Side-chain replacements in a nanobody designed against a Marivita death-on-curing family toxin

The binder covered a largely helical surface of the target, a type II toxin-antitoxin system death-on-curing family toxin from an unclassified Marivita. Aromatic and aliphatic side chains lay there among charged ones, bordered by loops. All complexes were modeled, so both the structures and the binding outcomes are predictions, not measurements.

Target sequence: MRGIIWPDLSAILDDYAEYFDEIGQELQIARPEDLQAGFDRARTAFGYDESLDLASLAALLLDGVATRHALVDGNKRLALMCALTFLERNGAFFDAGDLALFQAVEGVVVGRITVEELATFLRANIVDPTGATISKLD

Starting nanobody: QVQLQESGGGLVQPGGSLRLSCAASGSDSRPHTMGWYRQAPGKQRELVAAISFRGSTYYADSVKGRFTISRDNAKNTVYLQMNSLKPEDTAVYYCTALYIELMGTYWGQGTQVTVSS

Modelled complex:
């Protein structure tokens, strides 16, 4: 059984800059400790409850990054990229054909849905090439 | 206005090969995830293969070992190499692209693949 792989925030920020073709000043994070804390929320939660599955962890990661900076559009994009990267590093792939993903992300950011509801949505739309899910025994 | 243009479909005998291409245009943003769905007559669409911006791949069990997905990020183009084709691969194949910046998923018009004796 493979444990959870936790990507480095710095590696994701490099990917973000490349993906969005942004200059270095646009990537400058005014409060890097707050961003790191939001990024680490899922890992911290897993430390207290190892029964959390991959979908729950991805939802916590997304919410932790997206909501630390009060609806800043760049934080929402980064949060989604963090969640997608986390899923990929753990052998899961989000089914990109569902338009509802972006509605769910917006819903959690504005408080229309809970993080648990986001996790339920992600769980229904993750494809795992190995057939493995993160269970409480992983 | 994002546009996805598929090409490379056609008629081929069982055991043959085809290569599908799909180029995304119409936005300064690039797609994060690109992929291929297929739909056979009277069936639900299904995800065949997908590839992320950094090259992570997914394959449906029915195509593993026969199909290979790849992408050229400089051209915003995804490819599906289909080998050892079977009659059950007959379908319309649709390209898809997920754009984080646009917060949207986009679809091509589809290209027919027919595998028949």
């Amino acid at each position: 059984m493979r444990g959870i792989i936790w990507p480095d925030l710095s590696a994701i920020l490099d990917d973000y800059a490349e993906y969005f073709d942004e200059i270095g000043q646009e990537l400058q994070i005014a409060r890097p400790e707050d961003l790191q804390a939001g990024f680490d929320r899922a890992r911290t939660a897993f430390g207290y409850d190892e029964s959390l599955d991959l979908a729950s962890l991805a939802a916590l990661l997304l919410d932790g990054v997206a909501t630390r900076h009060a609806l800043v559009d760049g934080n929402k994009r980064l949060a989604l990229m963090c969640a997608l990267t986390f899923l990929e590093r753990n052998g899961a792939f989000f089914d990109a054909g569902d338009l509802a993903l972006f509605q769910a992300v917006e819903g959690v950011v504005v408080g229309r849905i809970t993080v648990e509801e986001l996790a339920t949505f992600l769980r229904a739309n993750i494809v795992d090439p190995t057939g493995a899910t993160i269970s409480k025994l992983d | 206005q994002v546009q996805l243009q598929e090409s490379g479909g056609g008629l081929v005998q069982p055991g043959g090969s085809l290569r599908l291409s799909c180029a995304a245009s119409g936005s300064d943003s690039r797609p994060h995830t690109m992929g291929w769905y297929r739909q056979a007559p009277g069936k639900q669409r299904e995800l065949v293969a997908a590839i992320s911006f950094r090259g992570s791949t997914y394959y449906a069990d029915s195509v593993k070992g026969r199909f290979t997905i790849s992408r050229d990020n400089a051209k915003n183009t995804v490819y599906l190499q289909m080998n050892s084709l079977k009659p059950e691969d007959t379908a319309v194949y649709y390209c898809t692209a997920l754009y984080i910046e646009l917060m949207g998923t986009y679809w091509g018009q589809g290209t027919q693949v027919t595998v028949s004796s």

Residues are numbered sequentially along each chain, not by an antibody scheme. Each round altered the best design so far, initially the starting nanobody, and was compared with it.

Round 1 introduced A50T in CDR2, and the design ranked far worse. Ala50 had rested on the target's Phe93, whereas threonine met Glu88 in a different binding pose. A branched, polar side chain may not have fitted where a methyl group lay against the ring.

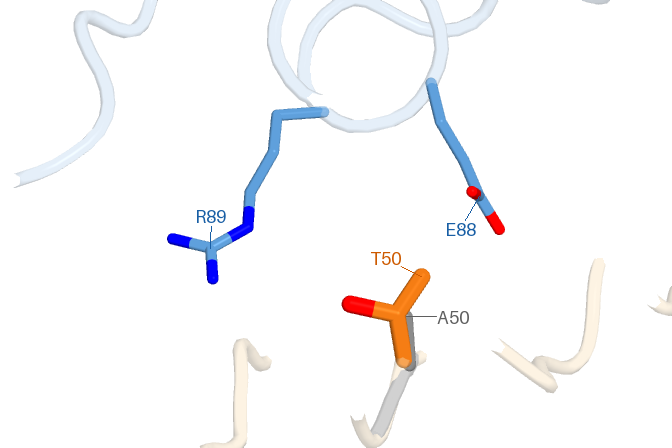
A50T near target Glu88 and Arg89, with the old side chain gray, the new one orange and target residues blue. Throughout, dashed lines are the polar contacts of just the one model drawn; some don't hold up in repeat predictions, and the text doesn't count them.

Round 2 paired L98G with G104R in CDR3 and ranked far lower. Leu98 had contacted target Ala96 and Phe102, and Gly104 had only grazed the surface. The variant could not be placed reliably on the target. Either the loss of a hydrophobic side chain or the arrival of a bulky charged one could have been responsible.

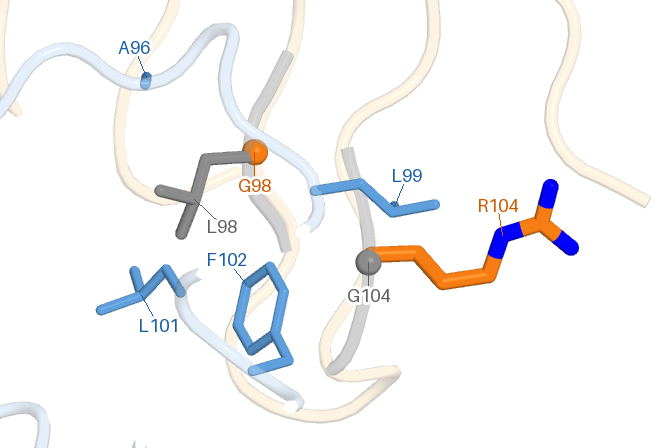
L98G and G104R with target Ala96, Leu99, Leu101 and Phe102.

With I100M and T105V, both in CDR3, round 3 ranked worse. Methionine kept Ile100's contacts with target Tyr19, Phe20, Leu80 and Met81 but lost Arg77 and Leu84. Valine lay against target Ala96, yet had no hydroxyl to maintain Thr105's hydrogen bond to that residue's backbone. The two effects could not be separated.

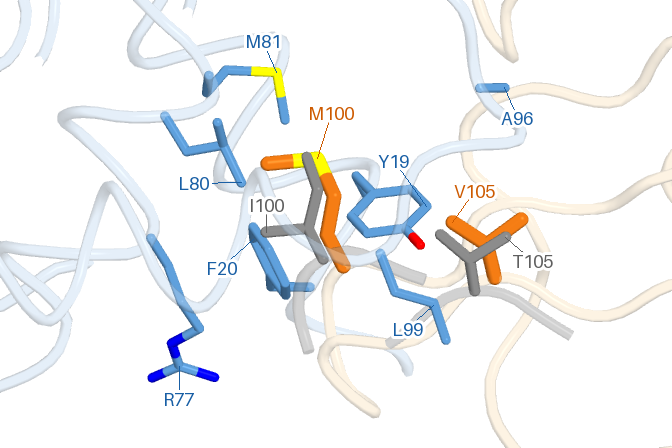
I100M and T105V with target Tyr19, Phe20, Arg77, Leu80, Met81 and Ala96.

Round 4 tested L98W alone, which ranked far worse. Tryptophan kept target Ala96 and reached Leu84 and Leu101, but left Phe102, while the binder's Ile100 lost its backbone hydrogen bond to target Tyr19. The large ring may have disturbed the seating of CDR3.

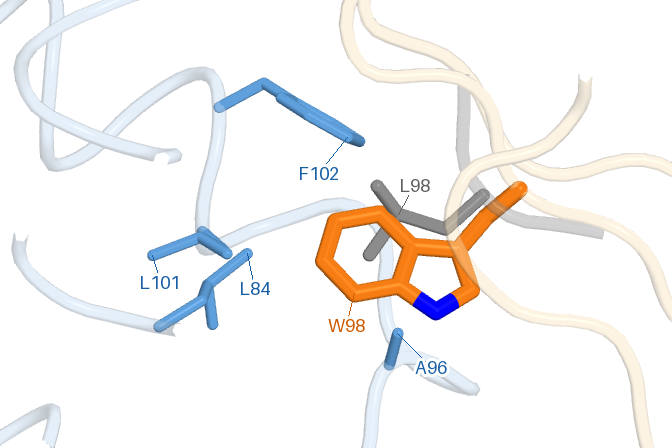
L98W with target Leu84, Ala96, Leu101 and Phe102.

In round 5, F53I in CDR2 and M103I in CDR3 together ranked much lower. Position 53 moved from target Tyr19 to Asp15 and Glu18. Position 103 exchanged the hydrophobic Leu80, Phe102 and Val105 of the target for Arg77. The pose shifted, and the binder's Arg30 and His32 lost their backbone hydrogen bonds to Tyr19. Either isoleucine may have been too short for the original packing.

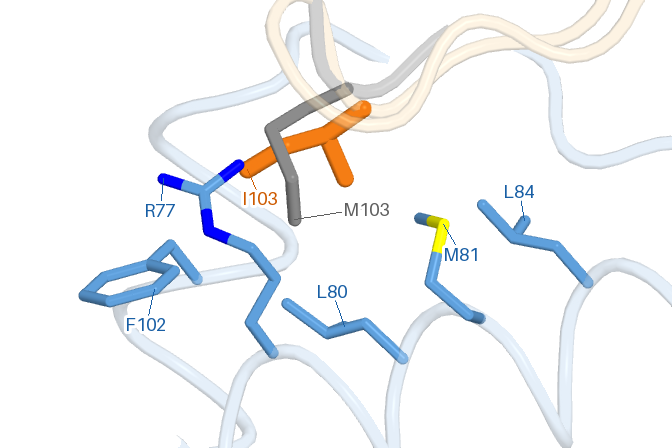
M103I with target Arg77, Leu80, Met81, Leu84 and Phe102.

The CDR2 pair S52R and F53Y ranked worse in round 6. Arginine turned Ser52's hydrogen bond with target Glu88 into a salt bridge and stayed on Phe93. Tyrosine kept target Tyr19, added Met81 and hydrogen-bonded to the backbone of Asp15. These apparently favorable contacts did not explain the decline.

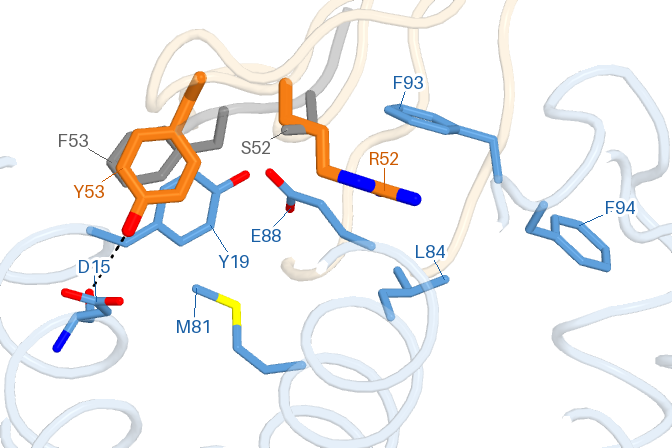
S52R and F53Y with target Asp15, Tyr19, Met81, Glu88 and Phe93.

Round 7 made the conservative CDR3 replacement L98I and ranked far lower. Isoleucine retained target Ala96 but no longer reached Phe102. Because the two side chains are isomers that differ in where they branch, shape appeared to matter here beyond hydrophobicity.

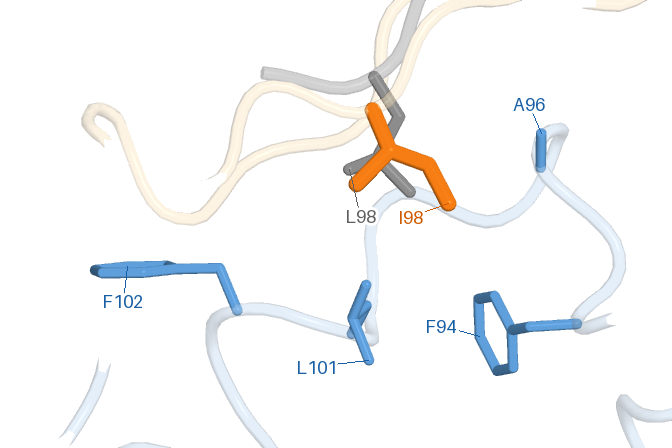
L98I with target Phe94, Ala96, Leu101 and Phe102.

R54L, in CDR2, left the ranking about the same in round 8 and was not kept. Arg54's salt bridges with target Asp15 and Glu18 gave way to leucine packing on Asp15 and Tyr16. The charge pairs may have contributed little, or the new packing may have compensated for them.

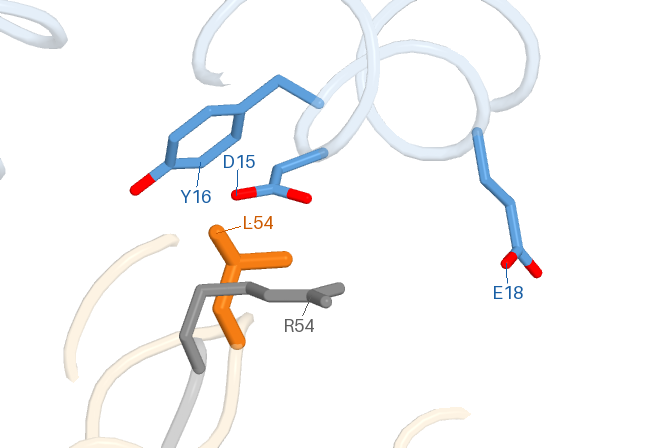
R54L with target Asp15, Tyr16 and Glu18.

Round 9 combined L98Y and Y99F in CDR3 and ranked worse. Tyr98 contacted target Ala96 and Leu101 but missed Phe102, as tryptophan and isoleucine had. Position 99 only brushed target Tyr19 and Phe102 with or without its hydroxyl. The result fitted a preference for leucine at 98, although this pair did not isolate it.

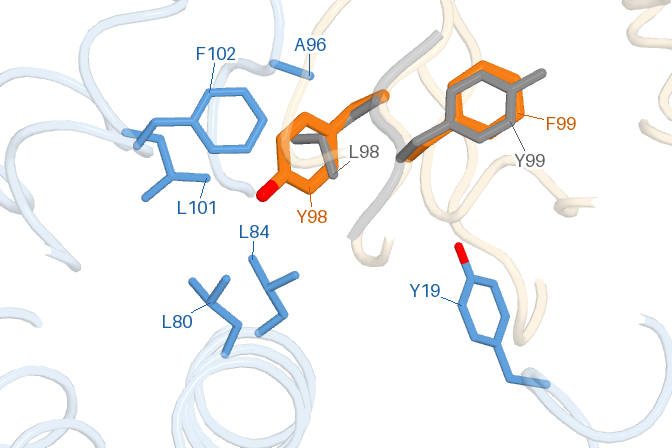
L98Y and Y99F with target Tyr19, Ala96, Leu101 and Phe102.

After S56G in CDR2, round 10 ranked about level and was set aside. Ser56 had lain against target Glu88 and Phe93, while glycine offered a backbone hydrogen bond to Glu88. The serine side chain therefore seemed dispensable.

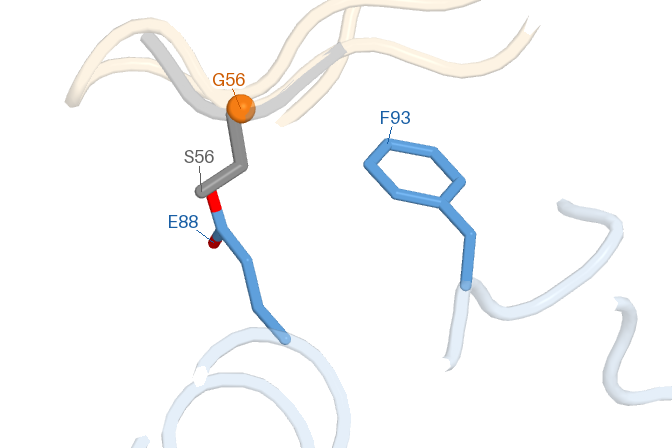
S56G with target Glu88 and Phe93.

Round 11 brought together T33W in CDR1 and S52E in CDR2, and ranked far worse. Both original residues had contacted target Phe93, and Ser52 had hydrogen-bonded to Glu88. No dependable pose emerged for the variant. Crowding by tryptophan and repulsion between the new glutamate and Glu88 were both plausible causes.

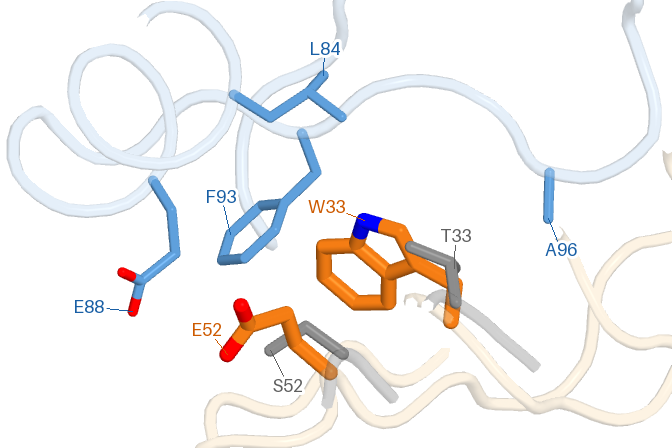
T33W and S52E with target Leu84, Glu88, Phe93 and Ala96.

In round 12, I51W in CDR2 ranked better and became the best design so far. Ile51 had scarcely met target Phe93, and tryptophan made no consistent target contact. Elsewhere, the binder's framework Tyr37 gained packing on target Asp95 and a hydrogen bond to the Ala96 backbone, and its Met103 reached target Arg77. The benefit was presumably indirect, perhaps arising from altered packing within the nanobody.

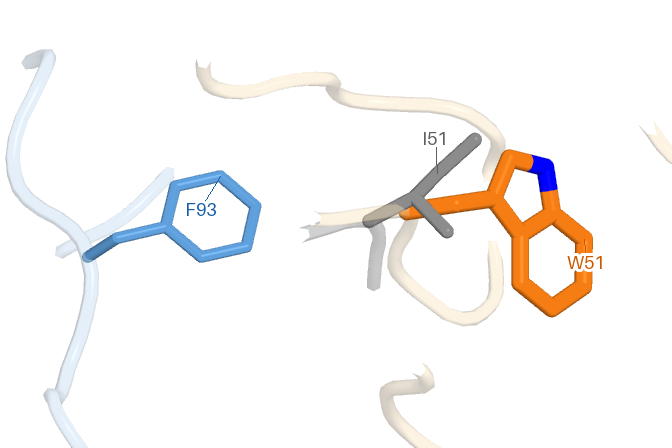
I51W with target Phe93.

Round 13 added D28S in CDR1 to the Trp51 design, with essentially no change in rank, and it was not retained. Aspartate had grazed target Glu22, and serine grazed Glu22 and Ile23. Removing a negative charge near that glutamate brought no evident benefit, probably because the contact was so marginal.

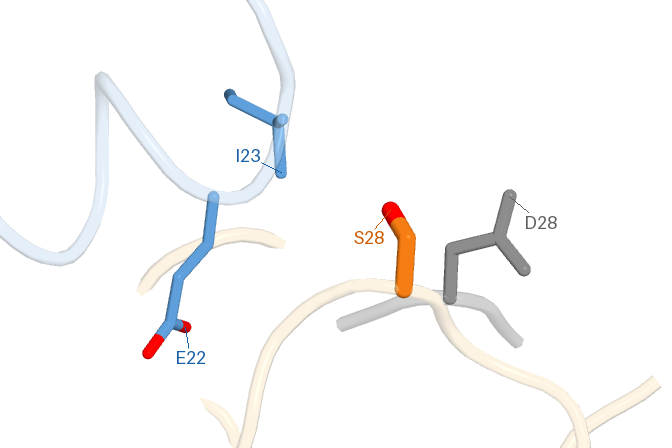
D28S with target Glu22 and Ile23.

D28P in CDR1 and S56D in CDR2 ranked higher in round 14, and both were carried forward with Trp51. Pro28 remained at the fringe near target Glu22. Asp56 stayed on target Glu88, left Phe93 and formed a salt bridge with Arg89, whose positive charge suits a carboxylate. CDR1 also changed partners: Arg30 and His32 lost their backbone hydrogen bonds to target Tyr19, Arg30 paired with Glu18, and His32 and Thr33 hydrogen-bonded to Glu88. This round alone could not apportion the gain.

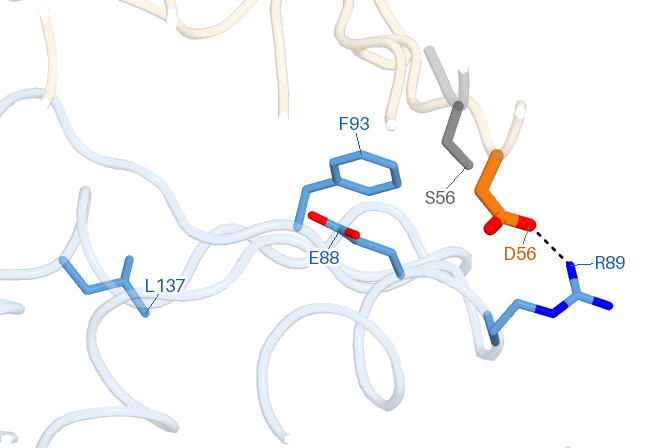
S56D with target Glu88, Arg89, Phe93 and Leu137.

Round 15 tried M103F in CDR3, which ranked about the same, so methionine stayed. Phenylalanine preserved contacts with target Arg77, Leu80 and Phe102 and added Lys76 and Val105. The site seemed to accommodate a larger hydrophobic group without rewarding it.

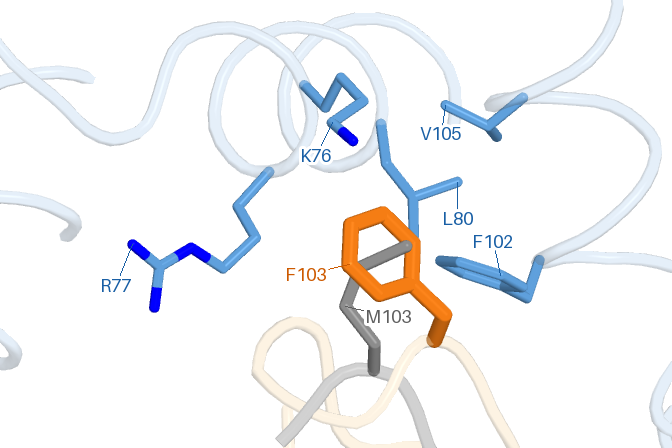
M103F with target Lys76, Arg77, Leu80, Phe102 and Val105.

P28S in CDR1 made little difference to the ranking in round 16 and was not adopted. Like proline, serine lay only lightly against target Glu22, and it also brushed Ile23. Serine had now matched both aspartate and proline here, which pointed to Asp56 as the likelier source of the gain in round 14.

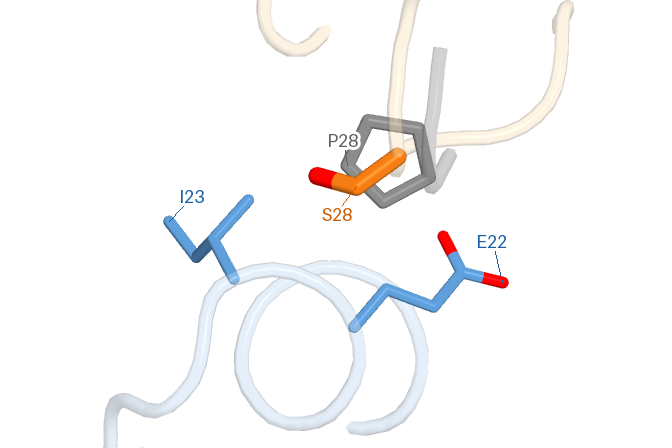
P28S with target Glu22 and Ile23.

With L98T in CDR3, round 17 ranked lower. In the best design so far, Leu98 packed against target Leu84, but the shorter, polar threonine made only glancing contact with Leu84 and Phe94. The pose shifted, and the binder's Tyr37 lost its hydrogen bond to target Asp95. Leucine's reach may have helped hold the binder in place, whichever hydrophobic partner it met.

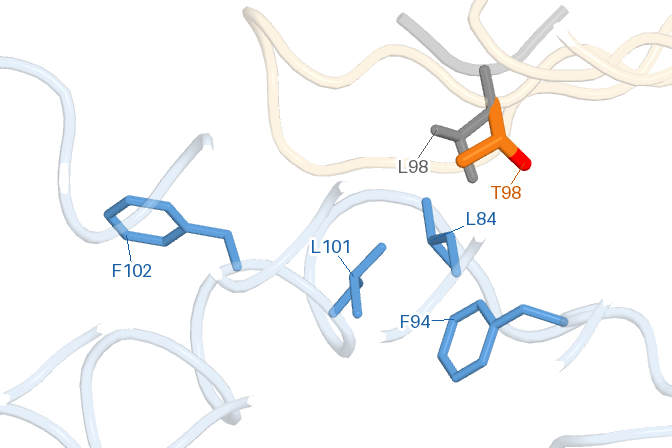
L98T with target Leu84, Phe94, Leu101 and Phe102.

Round 18 introduced E101L in CDR3, ranked about equal and was not kept. Leucine preserved Glu101's contact with target Tyr19 and its backbone hydrogen bond to Arg77, and added packing on Tyr16, Phe20, Ile23 and Arg77. The wider contact brought no predicted advantage, and the glutamate's charge appeared unnecessary.

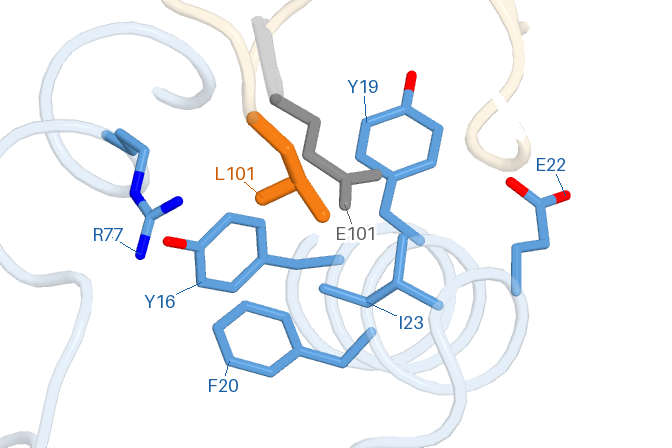
E101L with target Tyr16, Tyr19, Phe20, Ile23 and Arg77.

The best design overall was that of round 14, carrying D28P, I51W and S56D. It ranked better than the starting nanobody, and its interface was predicted with confidence.

Final nanobody: QVQLQESGGGLVQPGGSLRLSCAASGSPSRPHTMGWYRQAPGKQRELVAAWSFRGDTYYADSVKGRFTISRDNAKNTVYLQMNSLKPEDTAVYYCTALYIELMGTYWGQGTQVTVSS

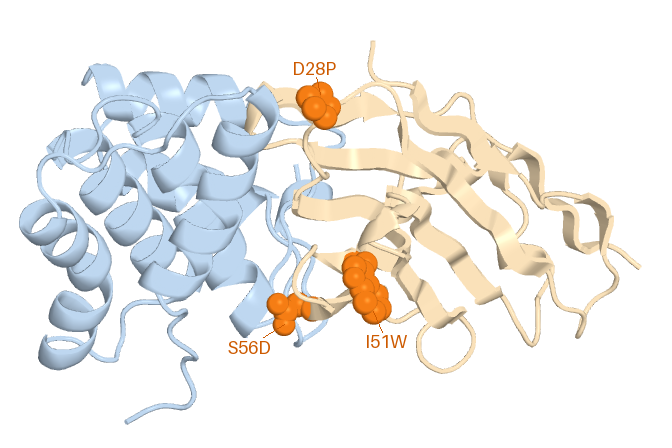
The final complex, with the target pale blue, the binder pale orange and the side chains that differ from the start as orange spheres.

Taken together, the predictions favored hydrophobic CDR3 side chains on the target's helical face: Leu98 on Leu84, Ile100 against Tyr19, Arg77, Leu80 and Met81, and methionine or phenylalanine at 103 against Leu80 and Phe102. Leucine at 98 was the clearest preference, since every variant with a smaller, β-branched or aromatic residue there ranked lower. Around target Phe93, the models favored keeping the binder's small Thr33, Ala50 and Ser52, although only position 50 was tested alone. They also favored aspartate at 56 facing target Arg89, and tryptophan at 51 despite its lack of steady target contact. In the final model, the binder's His32 and Thr33 supplied hydrogen bonds to target Glu88, and its Tyr37 to Asp95 and Ala96. Binder positions 28, 54 and 101 tolerated the alternatives tried. The predictions argued against enlarging the residues around Phe93, replacing Leu98, or assuming that more contacts would mean tighter binding.